Interviewer: The target is an asparaginase/glutaminase C-terminal domain-containing protein from a Chloroflexota bacterium, with this sequence: MSNHDTLPRVDIVYAYGGSDRLLIDAVRENRSDGMVMSGFGSGTFPPIMLEAGSDSIKEGMAVVLASRSTAGRIVSTPKTSKLGFVVADNLHPQKARILLMLSLTLTSDVVVIQEFFDEF

The starting design is a 75-residue minibinder: SKKEEEARRRYEERLEKLESMIDSGNATRKELIEAFLEYLKAEKELEREEKGIDEEFIEEFDEEAADKFLEAFSN

Co-folded model of the target and the binder:
């Protein structure tokens, strides 16, 4: 960082009622280094957003599932794990974005990135 | 409460500092990580004050995990 390298680009996309995949697809087409998907307060995501996030992962993007609620936990499921999502258990999207940016300066390995998120 | 307001102010200050360092592009990786860890500490303090809860129900800031994170960026 002291040599003026730019940080990896990480975008945040929020879920809302009636969410579609437009913004997620735009982030993928822009070739962002990572993305944080912020779910509903219950820790769930519209299925169409998970599908779009999975497409982004297949193209090499690091994708983190997060929640804005400190009381809500993102539940890791066999489906999200198999698709390659990183789960930001109990991290606000803003914090998850910063942690992902820093993690991506070190590695693109999802397993290692998940270990960083498990510790924070 | 007054304690909650102070904790919120510290949290907001740490977050603002971190975002400014990210936007400037002049901070070293170590400086960014240290600021991030200070931000995490402030967040844990705010969470404790907001909930007014028994410490057993709120995870404490893990200094050992923070040290491991810093070590990863030293290589």
């Amino acid at each position: 960082m002291s040599n003026h390298d730019t940080l990896p680009r990480v975008d945040i996309v929020y879920a809302y009622g009636g969410s579609d995949r437009l913004l997620i697809d735009a982030v993928r087409e822009n070739r962002s280094d990572g993305m944080v998907m912020s779910g509903f307060g219950s820790g769930t995501f519209p299925p169409i957003m998970l599908e779009a996030g999975s497409d982004s992962i297949k193209e090499g993007m690091a994708v983190v599932l997060a929640s804005r609620s400190t009381a809500g936990r993102i539940v890791s499921t066999p489906k999200t794990s198999k698709l390659g999502f990183v789960v930001a258990d109990n991290l606000h999207p803003q914090k998850a974005r910063i942690l992902l940016m820093l993690s991506l300066t070190l590695t693109s390995d999802v397993v290692v990135i998940q270990e960083f998120f498990d510790e924070f | 409460s007054k304690k909650e307001e102070e904790a919120r102010r510290r949290y907001e200050e740490r977050l603002e500092k971190l975002e400014s360092m990210i936007d400037s592009g002049n901070a070293t990786r170590k400086e960014l990580i240290e600021a991030f860890l200070e931000y995490l500490k402030a967040e844990k303090e705010l969470e404790r004050e907001e909930k007014g809860i028994d410490e057993e129900f709120i995870e404490e800031f893990d200094e050992e995990a923070a040290d491991k994170f810093l070590e990863a960026f030293s290589n």

Where do they meet?

Designer: Three binder helices cover a largely hydrophobic patch that includes the target's Leu7, Ile98, Leu99, Leu102, Leu106, Phe116 and Phe120, with the charged Lys95 and Glu119 alongside. Every structure and outcome here is computed, by comparing predicted interfaces, and none is measured. Each design is judged against the parent, the best one so far.

Interviewer: What is the expected binding outcome of L18F with A72S?

Designer: Probably diminished binding. In the parent, Leu18 rests against the target's Ile98 and Ala72 against its Leu106. The mutant has no reliable predicted pose, so I can only infer that the bulkier ring, the polar serine or both suit those hydrophobic neighbours poorly.

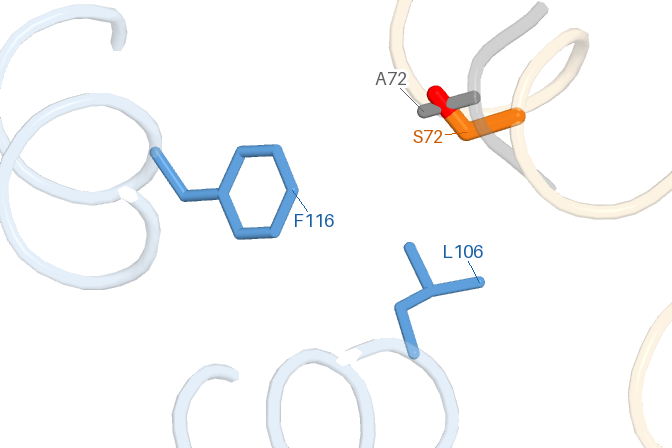
A72S beside the target's Leu106 and Phe116, with the old side chain gray, the new one orange and target residues blue. Only one of the repeated predictions is pictured each time, with dashes for its possible hydrogen bonds; the text counts only contacts that most of the models share.

Interviewer: Would E47L disrupt binding to the target?

Designer: No, predicted binding looks undisturbed. The binder's Glu47 only grazes the target's Asn90, and leucine finds no lasting partner, so the position seems peripheral. The parent stays.

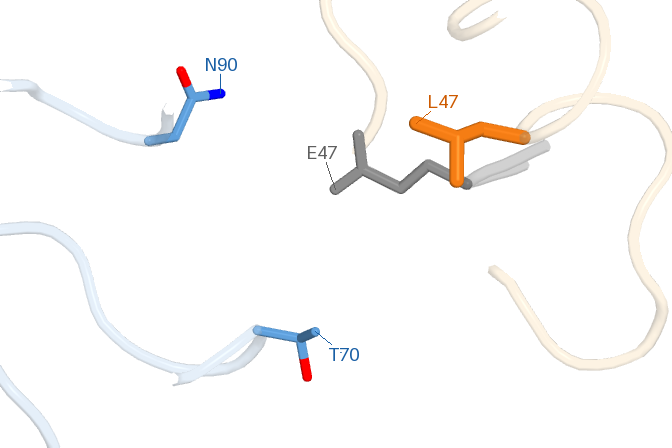
E47L with the target's Thr70 and Asn90.

Interviewer: What happens to affinity when R29L is introduced into the binder?

Designer: Predicted affinity rises, and this becomes the parent. Both side chains lie against the target's Thr105, so no new contact explains the gain. Leucine may meet the threonine's methyl group more comfortably than a long, flexible, charged arginine does.

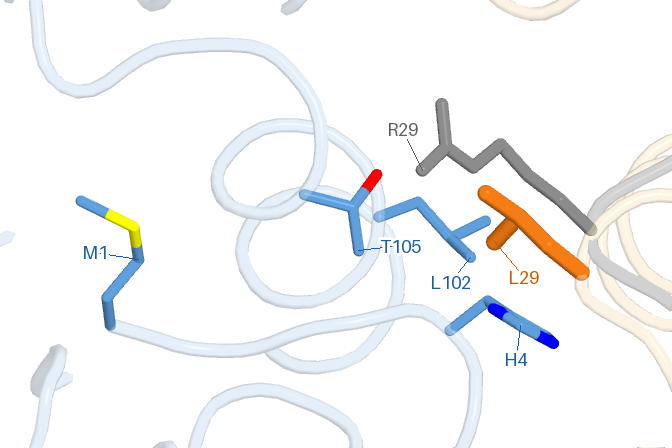
R29L near the target's Leu102 and Thr105.

Interviewer: Is binding preserved, improved or reduced following L29Y and Y39W?

Designer: Preserved, in the prediction. Tyr29 keeps the target's Thr105 and adds Leu7, while Trp39 keeps Lys95 and adds Ile98. However, the binder's Phe73 loses the target's Leu102. The larger rings bring no net benefit, so we keep the parent.

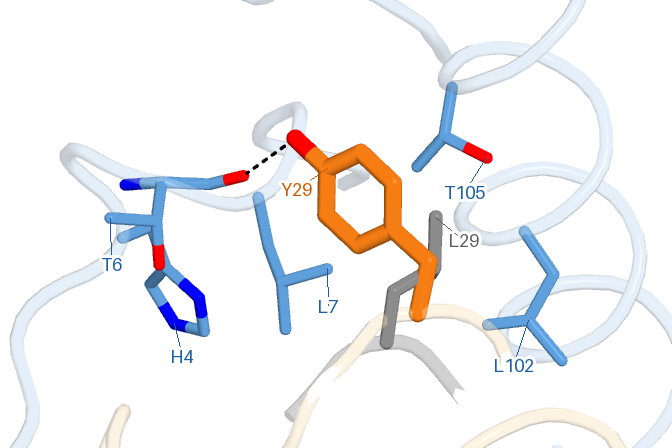
L29Y among the target's Leu7, Leu102 and Thr105.

Interviewer: Tell me whether I22Y, L32F and F36W together raise, lower or preserve binding.

Designer: They are predicted to lower it. Ile22 touches the target's Leu7 and Ile98, whereas tyrosine merely brushes Arg97. Position 32 trades the target's Leu7 for Ile98, and Trp36 retains phenylalanine's partners, Ile98, Leu99 and Leu102. The binder's Leu29 also leaves Thr105. Enlarging all three may crowd the interface, though I can't single one out.

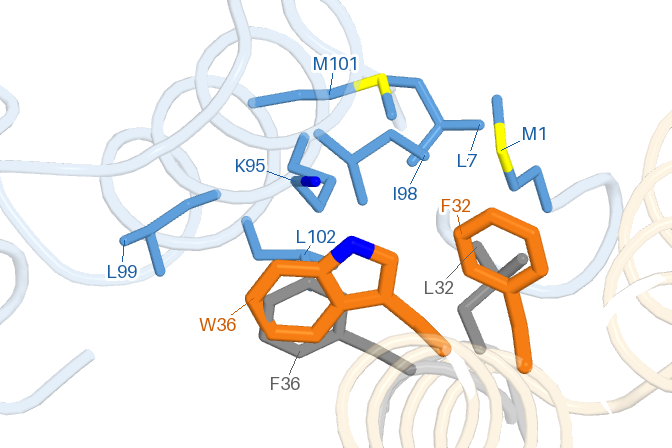
F36W and L32F with the target's Leu7, Ile98, Leu99 and Leu102.

Interviewer: I'm curious whether L15V with F36L holds the target more firmly than the parent does.

Designer: No, far less firmly by prediction, and no dependable pose emerges. The binder's Leu15 has no stable target contact, but its Phe36 spans the target's Ile98, Leu99 and Leu102. I suspect leucine cannot cover that surface, although valine, a poorer helix former, could also unsettle the first helix.

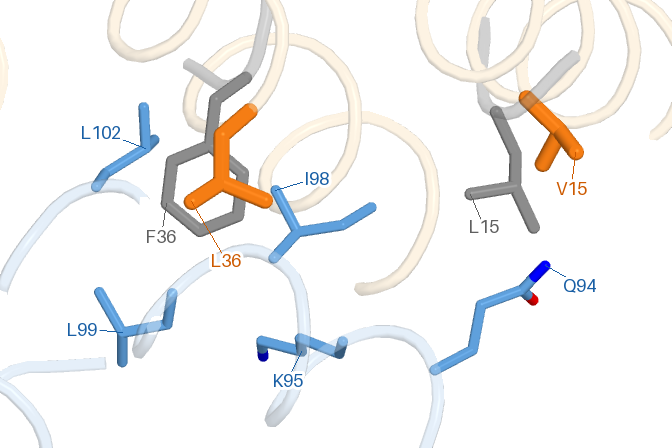
F36L and L15V laid onto the parent's pose, by the target's Gln94, Ile98, Leu99 and Leu102.

Interviewer: What should we expect from L18K with F69L?

Designer: Probably greatly diminished binding, with the modelled placement left uncertain. Lysine puts a charge where Leu18 meets the target's Ile98. Leucine shrinks the binder's Phe69, which reaches the target's Leu99, Leu102, Phe116 and Phe120. Either could spoil the hydrophobic fit.

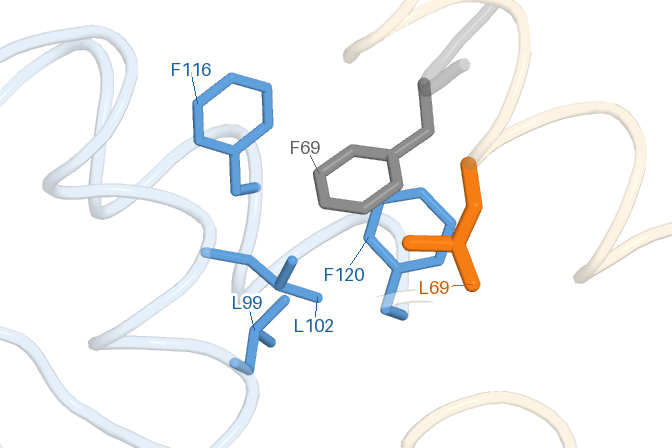
F69L facing the target's Leu99, Leu102, Phe116 and Phe120.

Interviewer: Would D23E disrupt binding?

Designer: No, it looks undisturbed in the model. The mutation lengthens the side chain while keeping its charge, and neither version engages the target consistently here. The parent is unchanged.

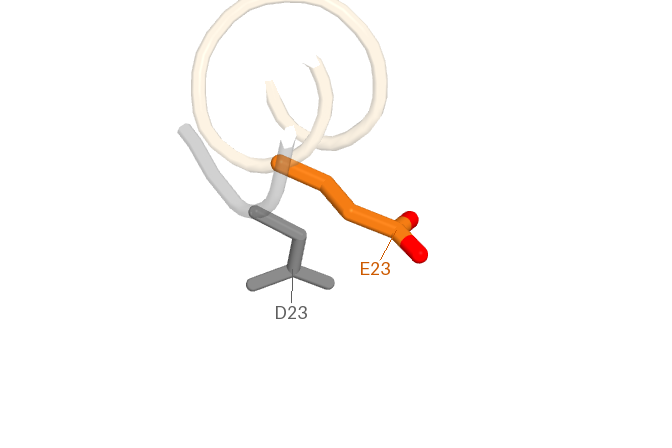
D23E, with no target residue close enough to be drawn.

Interviewer: What happens to affinity with E43I and F69Y?

Designer: Computed affinity falls sharply, and the binder has no trustworthy pose. Glu43 lies along the target's Lys95 and forms a salt bridge with it, which isoleucine cannot do. Tyr69 brings a hydroxyl to the hydrophobic surface around the target's Leu99 and Phe116, where it might lack a hydrogen-bond partner. The two effects can't be separated.

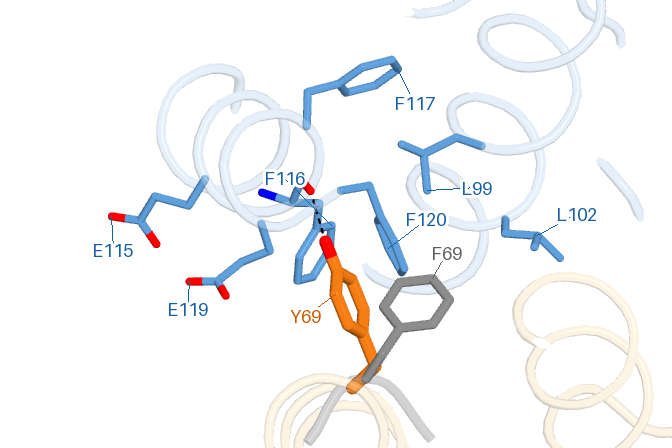
F69Y near the target's Leu99, Leu102, Phe116 and Phe120.

Interviewer: Is binding preserved, improved or reduced after L18M, L29A and F73I?

Designer: Greatly reduced, according to the prediction, which settles on no convincing arrangement. In the parent, Leu18 meets the target's Ile98, Leu29 its Thr105, and Phe73 its Leu102 and Leu106. The replacements are all nonpolar, but two are smaller and methionine is more flexible, so shape and size seem to matter too.

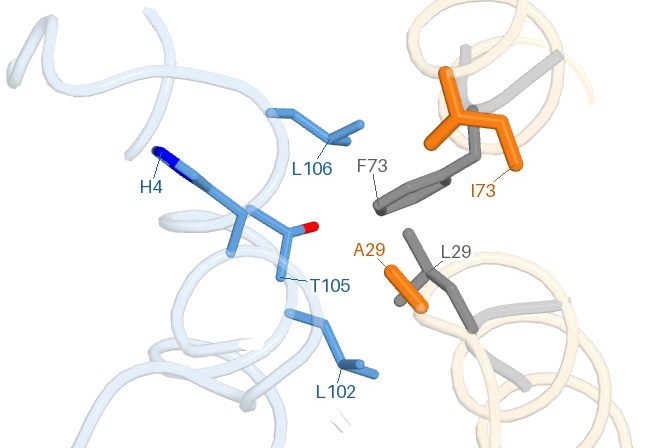
F73I and L29A by the target's Leu102, Thr105 and Leu106.

Interviewer: Do I22V, D23E and Y39F raise, lower or preserve binding?

Designer: They raise predicted binding, and all three pass into the new parent. Val22 keeps the target's Ile98 and exchanges Leu7 for Met101. Glu23 now forms a salt bridge with the target's Arg97, and Phe39 stays against Lys95 as tyrosine did. The binder's Glu19, Leu32 and Ala72 pick up Gln94, Leu102 and Leu106, respectively, while its Leu29 loses Thr105. Since D23E alone is neutral, the gain seems to need at least one of the other mutations.

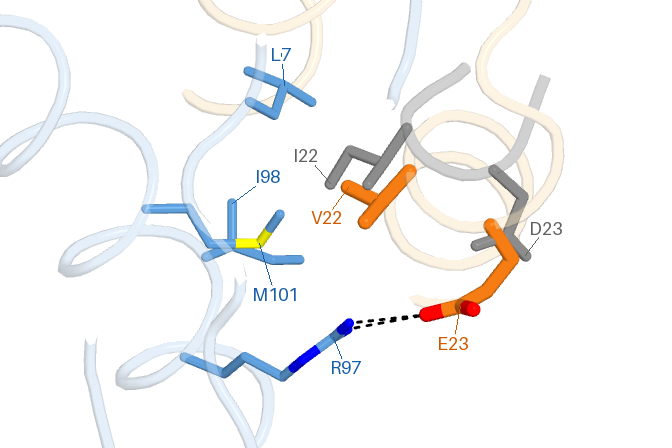
I22V and D23E with the target's Leu7, Arg97, Ile98 and Met101.

Interviewer: Does L18V with F69K leave the target more firmly bound?

Designer: No, much less firmly in the model. Val18 still touches the target's Ile98. Lys69 gains a salt bridge with the target's Glu119 but gives up Leu99, Leu102, Phe116 and Phe120. The binder's Leu70 and Phe73 take up Phe120 and Phe116, while its Ile33 loses Leu102. My reading is that a salt bridge poorly replaces the ring's hydrophobic packing, though valine may contribute to the loss.

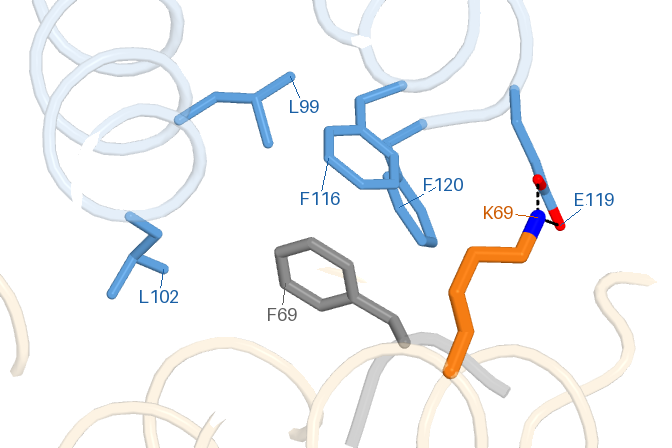
F69K with the target's Leu99, Leu102, Phe116, Glu119 and Phe120.

Interviewer: What is the expected outcome of V22T?

Designer: Probably unchanged binding. Threonine has nearly valine's shape, keeps the target's Ile98 and Met101, and adds a hydrogen bond to Arg97. The binder's Leu15 also settles against Gln94. The new bond may just repay the cost of taking a hydroxyl out of water. Valine stays.

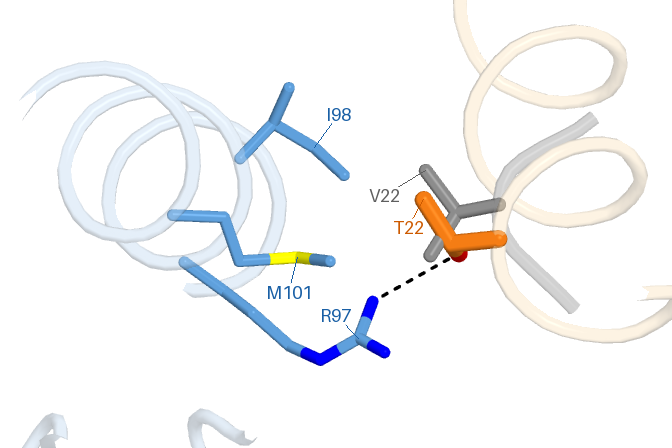
V22T beside the target's Arg97, Ile98 and Met101.

Interviewer: Would L15F, L32D and A65S disrupt binding?

Designer: Yes, predicted binding suffers. Phe15 reaches the target's Gln94 and Ile98, and Ser65 hydrogen-bonds to Glu119, where the old residues made only glancing contact. The binder's Val22 and Leu29 regain Leu7 and Thr105, while its Glu19 loses Gln94. But Asp32 hardly reaches the target's Leu7 and Leu102, which leucine covered. A charge at that hydrophobic spot is my main suspect, though it isn't tested alone.

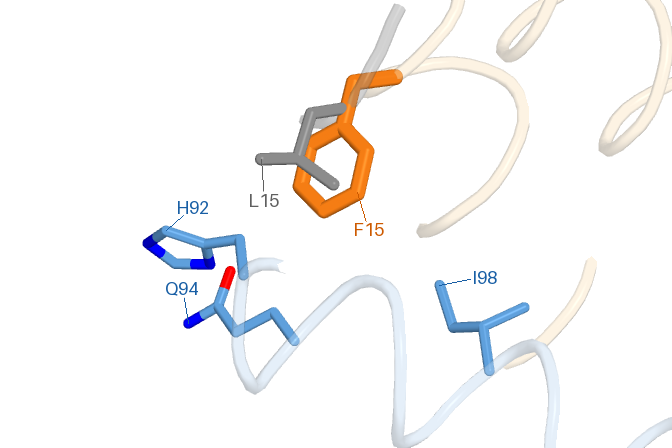
L15F near the target's His92, Gln94 and Ile98.

Interviewer: What happens to affinity when E19K is introduced?

Designer: Predicted affinity drops steeply, and the pose is no longer reliable. The binder's Glu19 leans on the target's Gln94, a modest contact that doesn't explain so large an effect. Perhaps the reversed charge is unwelcome near a target helix carrying Lys95 and Arg97.

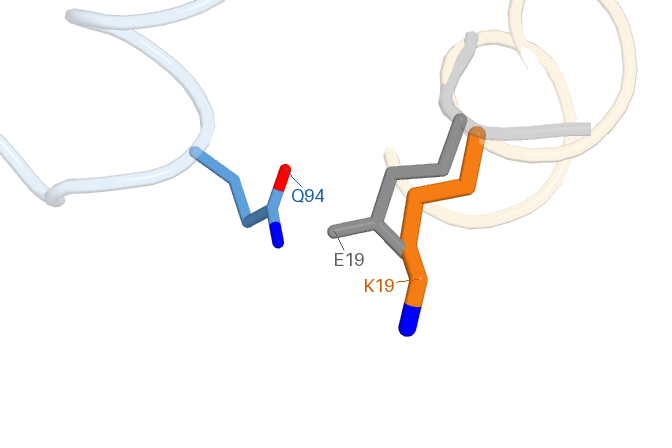
E19K laid onto the parent's pose, next to the target's Gln94.

Interviewer: Is binding preserved, improved or reduced following A65Q and A72I?

Designer: Greatly improved, by prediction, so this becomes the parent. Ala65 only skims the target's Glu119 and Phe120, whereas glutamine lies against Phe120. Position 72 moves from the target's Leu106 to Phe116 and Phe120. The pose shifts: the binder's Lys68 forms a salt bridge with Glu119 and its Leu32 gains Ile98, while its Ile33 loses Leu102 and its Phe69 loses Phe116. The larger side chains plausibly fill space around the target's rings that alanines leave open, but the credit belongs to the pair.

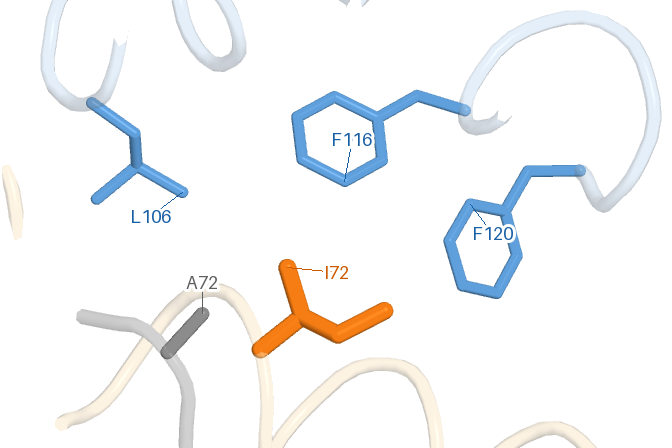
A72I with the target's Leu106, Phe116 and Phe120.

Interviewer: Do A27D, E43D and I72M raise, lower or preserve binding?

Designer: They lower it substantially in the prediction. Asp27, in a binder loop, drifts from the target's Leu7 toward its N-terminus, and Asp43 keeps the salt bridge with Lys95. Met72 holds the target's Phe116 but swaps Phe120 for Leu106. The pose shifts again, restoring the binder's Ile33 to Leu102 and Phe69 to Phe116, while its Leu15, Glu19 and Leu32 lose His92, Gln94 and Ile98. That partly undoes the previous rearrangement, possibly because methionine lacks isoleucine's compact, branched shape, though either aspartate could contribute.

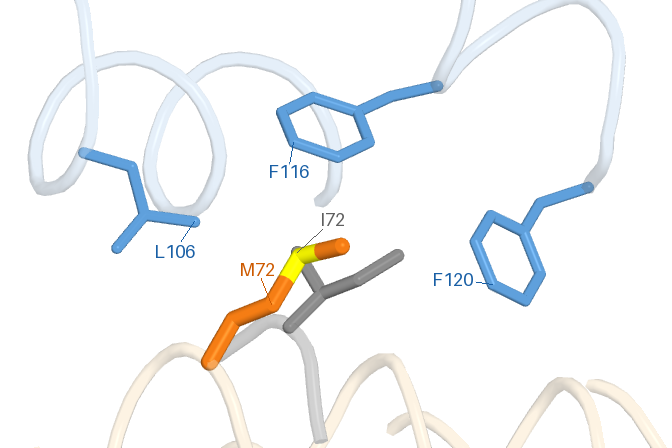
I72M by the target's Leu106, Phe116 and Phe120.

Interviewer: Does Y11M with N26K bind the target more firmly than the parent?

Designer: No, about as firmly, as modelled. Either residue at position 11 just grazes the target's His92, and neither at position 26 has a steady partner. The binder's Leu32 loses Ile98 and Leu102 without an evident penalty, which the contacts don't explain. The parent stands.

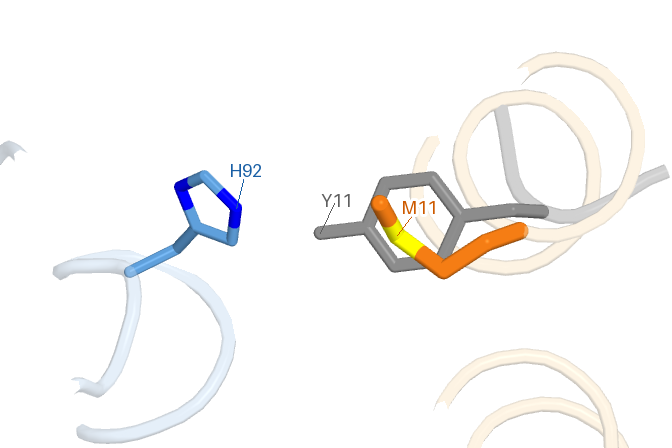
Y11M near the target's His92.

Interviewer: Which design is best overall?

Designer: The one carrying I22V, D23E, R29L, Y39F, A65Q and A72I. Its modelled interface is confident, and it is predicted to bind far better than the start: SKKEEEARRRYEERLEKLESMVESGNATLKELIEAFLEFLKAEKELEREEKGIDEEFIEEFDEEQADKFLEIFSN

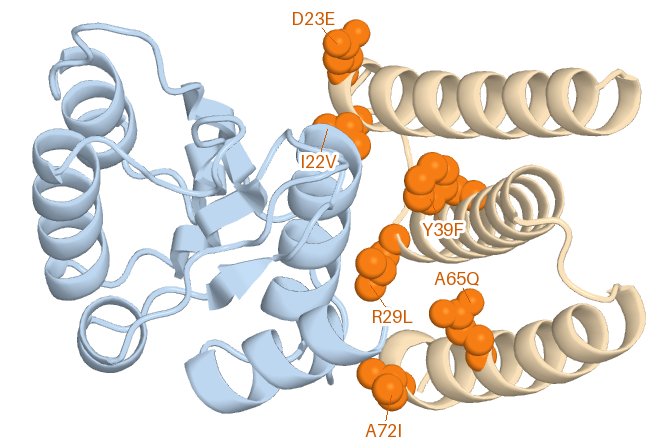
The final complex, with the target pale blue, the binder pale orange and side chains that differ from the start as orange spheres.

Interviewer: So what does this target want from a binder?

Designer: The predictions favor a closely fitted hydrophobic centre. The binder's Phe36 covers the target's Ile98, Leu99 and Leu102, while Phe69, Ile72 and Phe73 gather around Phe116 and Phe120, with Gln65 alongside. Leu18 and a small branched residue at binder position 22 meet the target's Ile98, and Leu29 and Leu32 cover its Leu7.

At the rim, they favor an acid at binder position 43 and an aromatic at 39 against the target's Lys95, Lys68 opposite its Glu119, and Glu19 beside its Gln94.

Avoid lysine at binder position 19. Designs that shrink the central phenylalanines, put polar or charged groups at 18, 32 or 69, or enlarge 22, 32 and 36 together also fare worse, although those mutations come in combinations. Extra contacts alone don't assure stronger predicted binding, and the changes at outlying positions 11, 26 and 47 make little difference.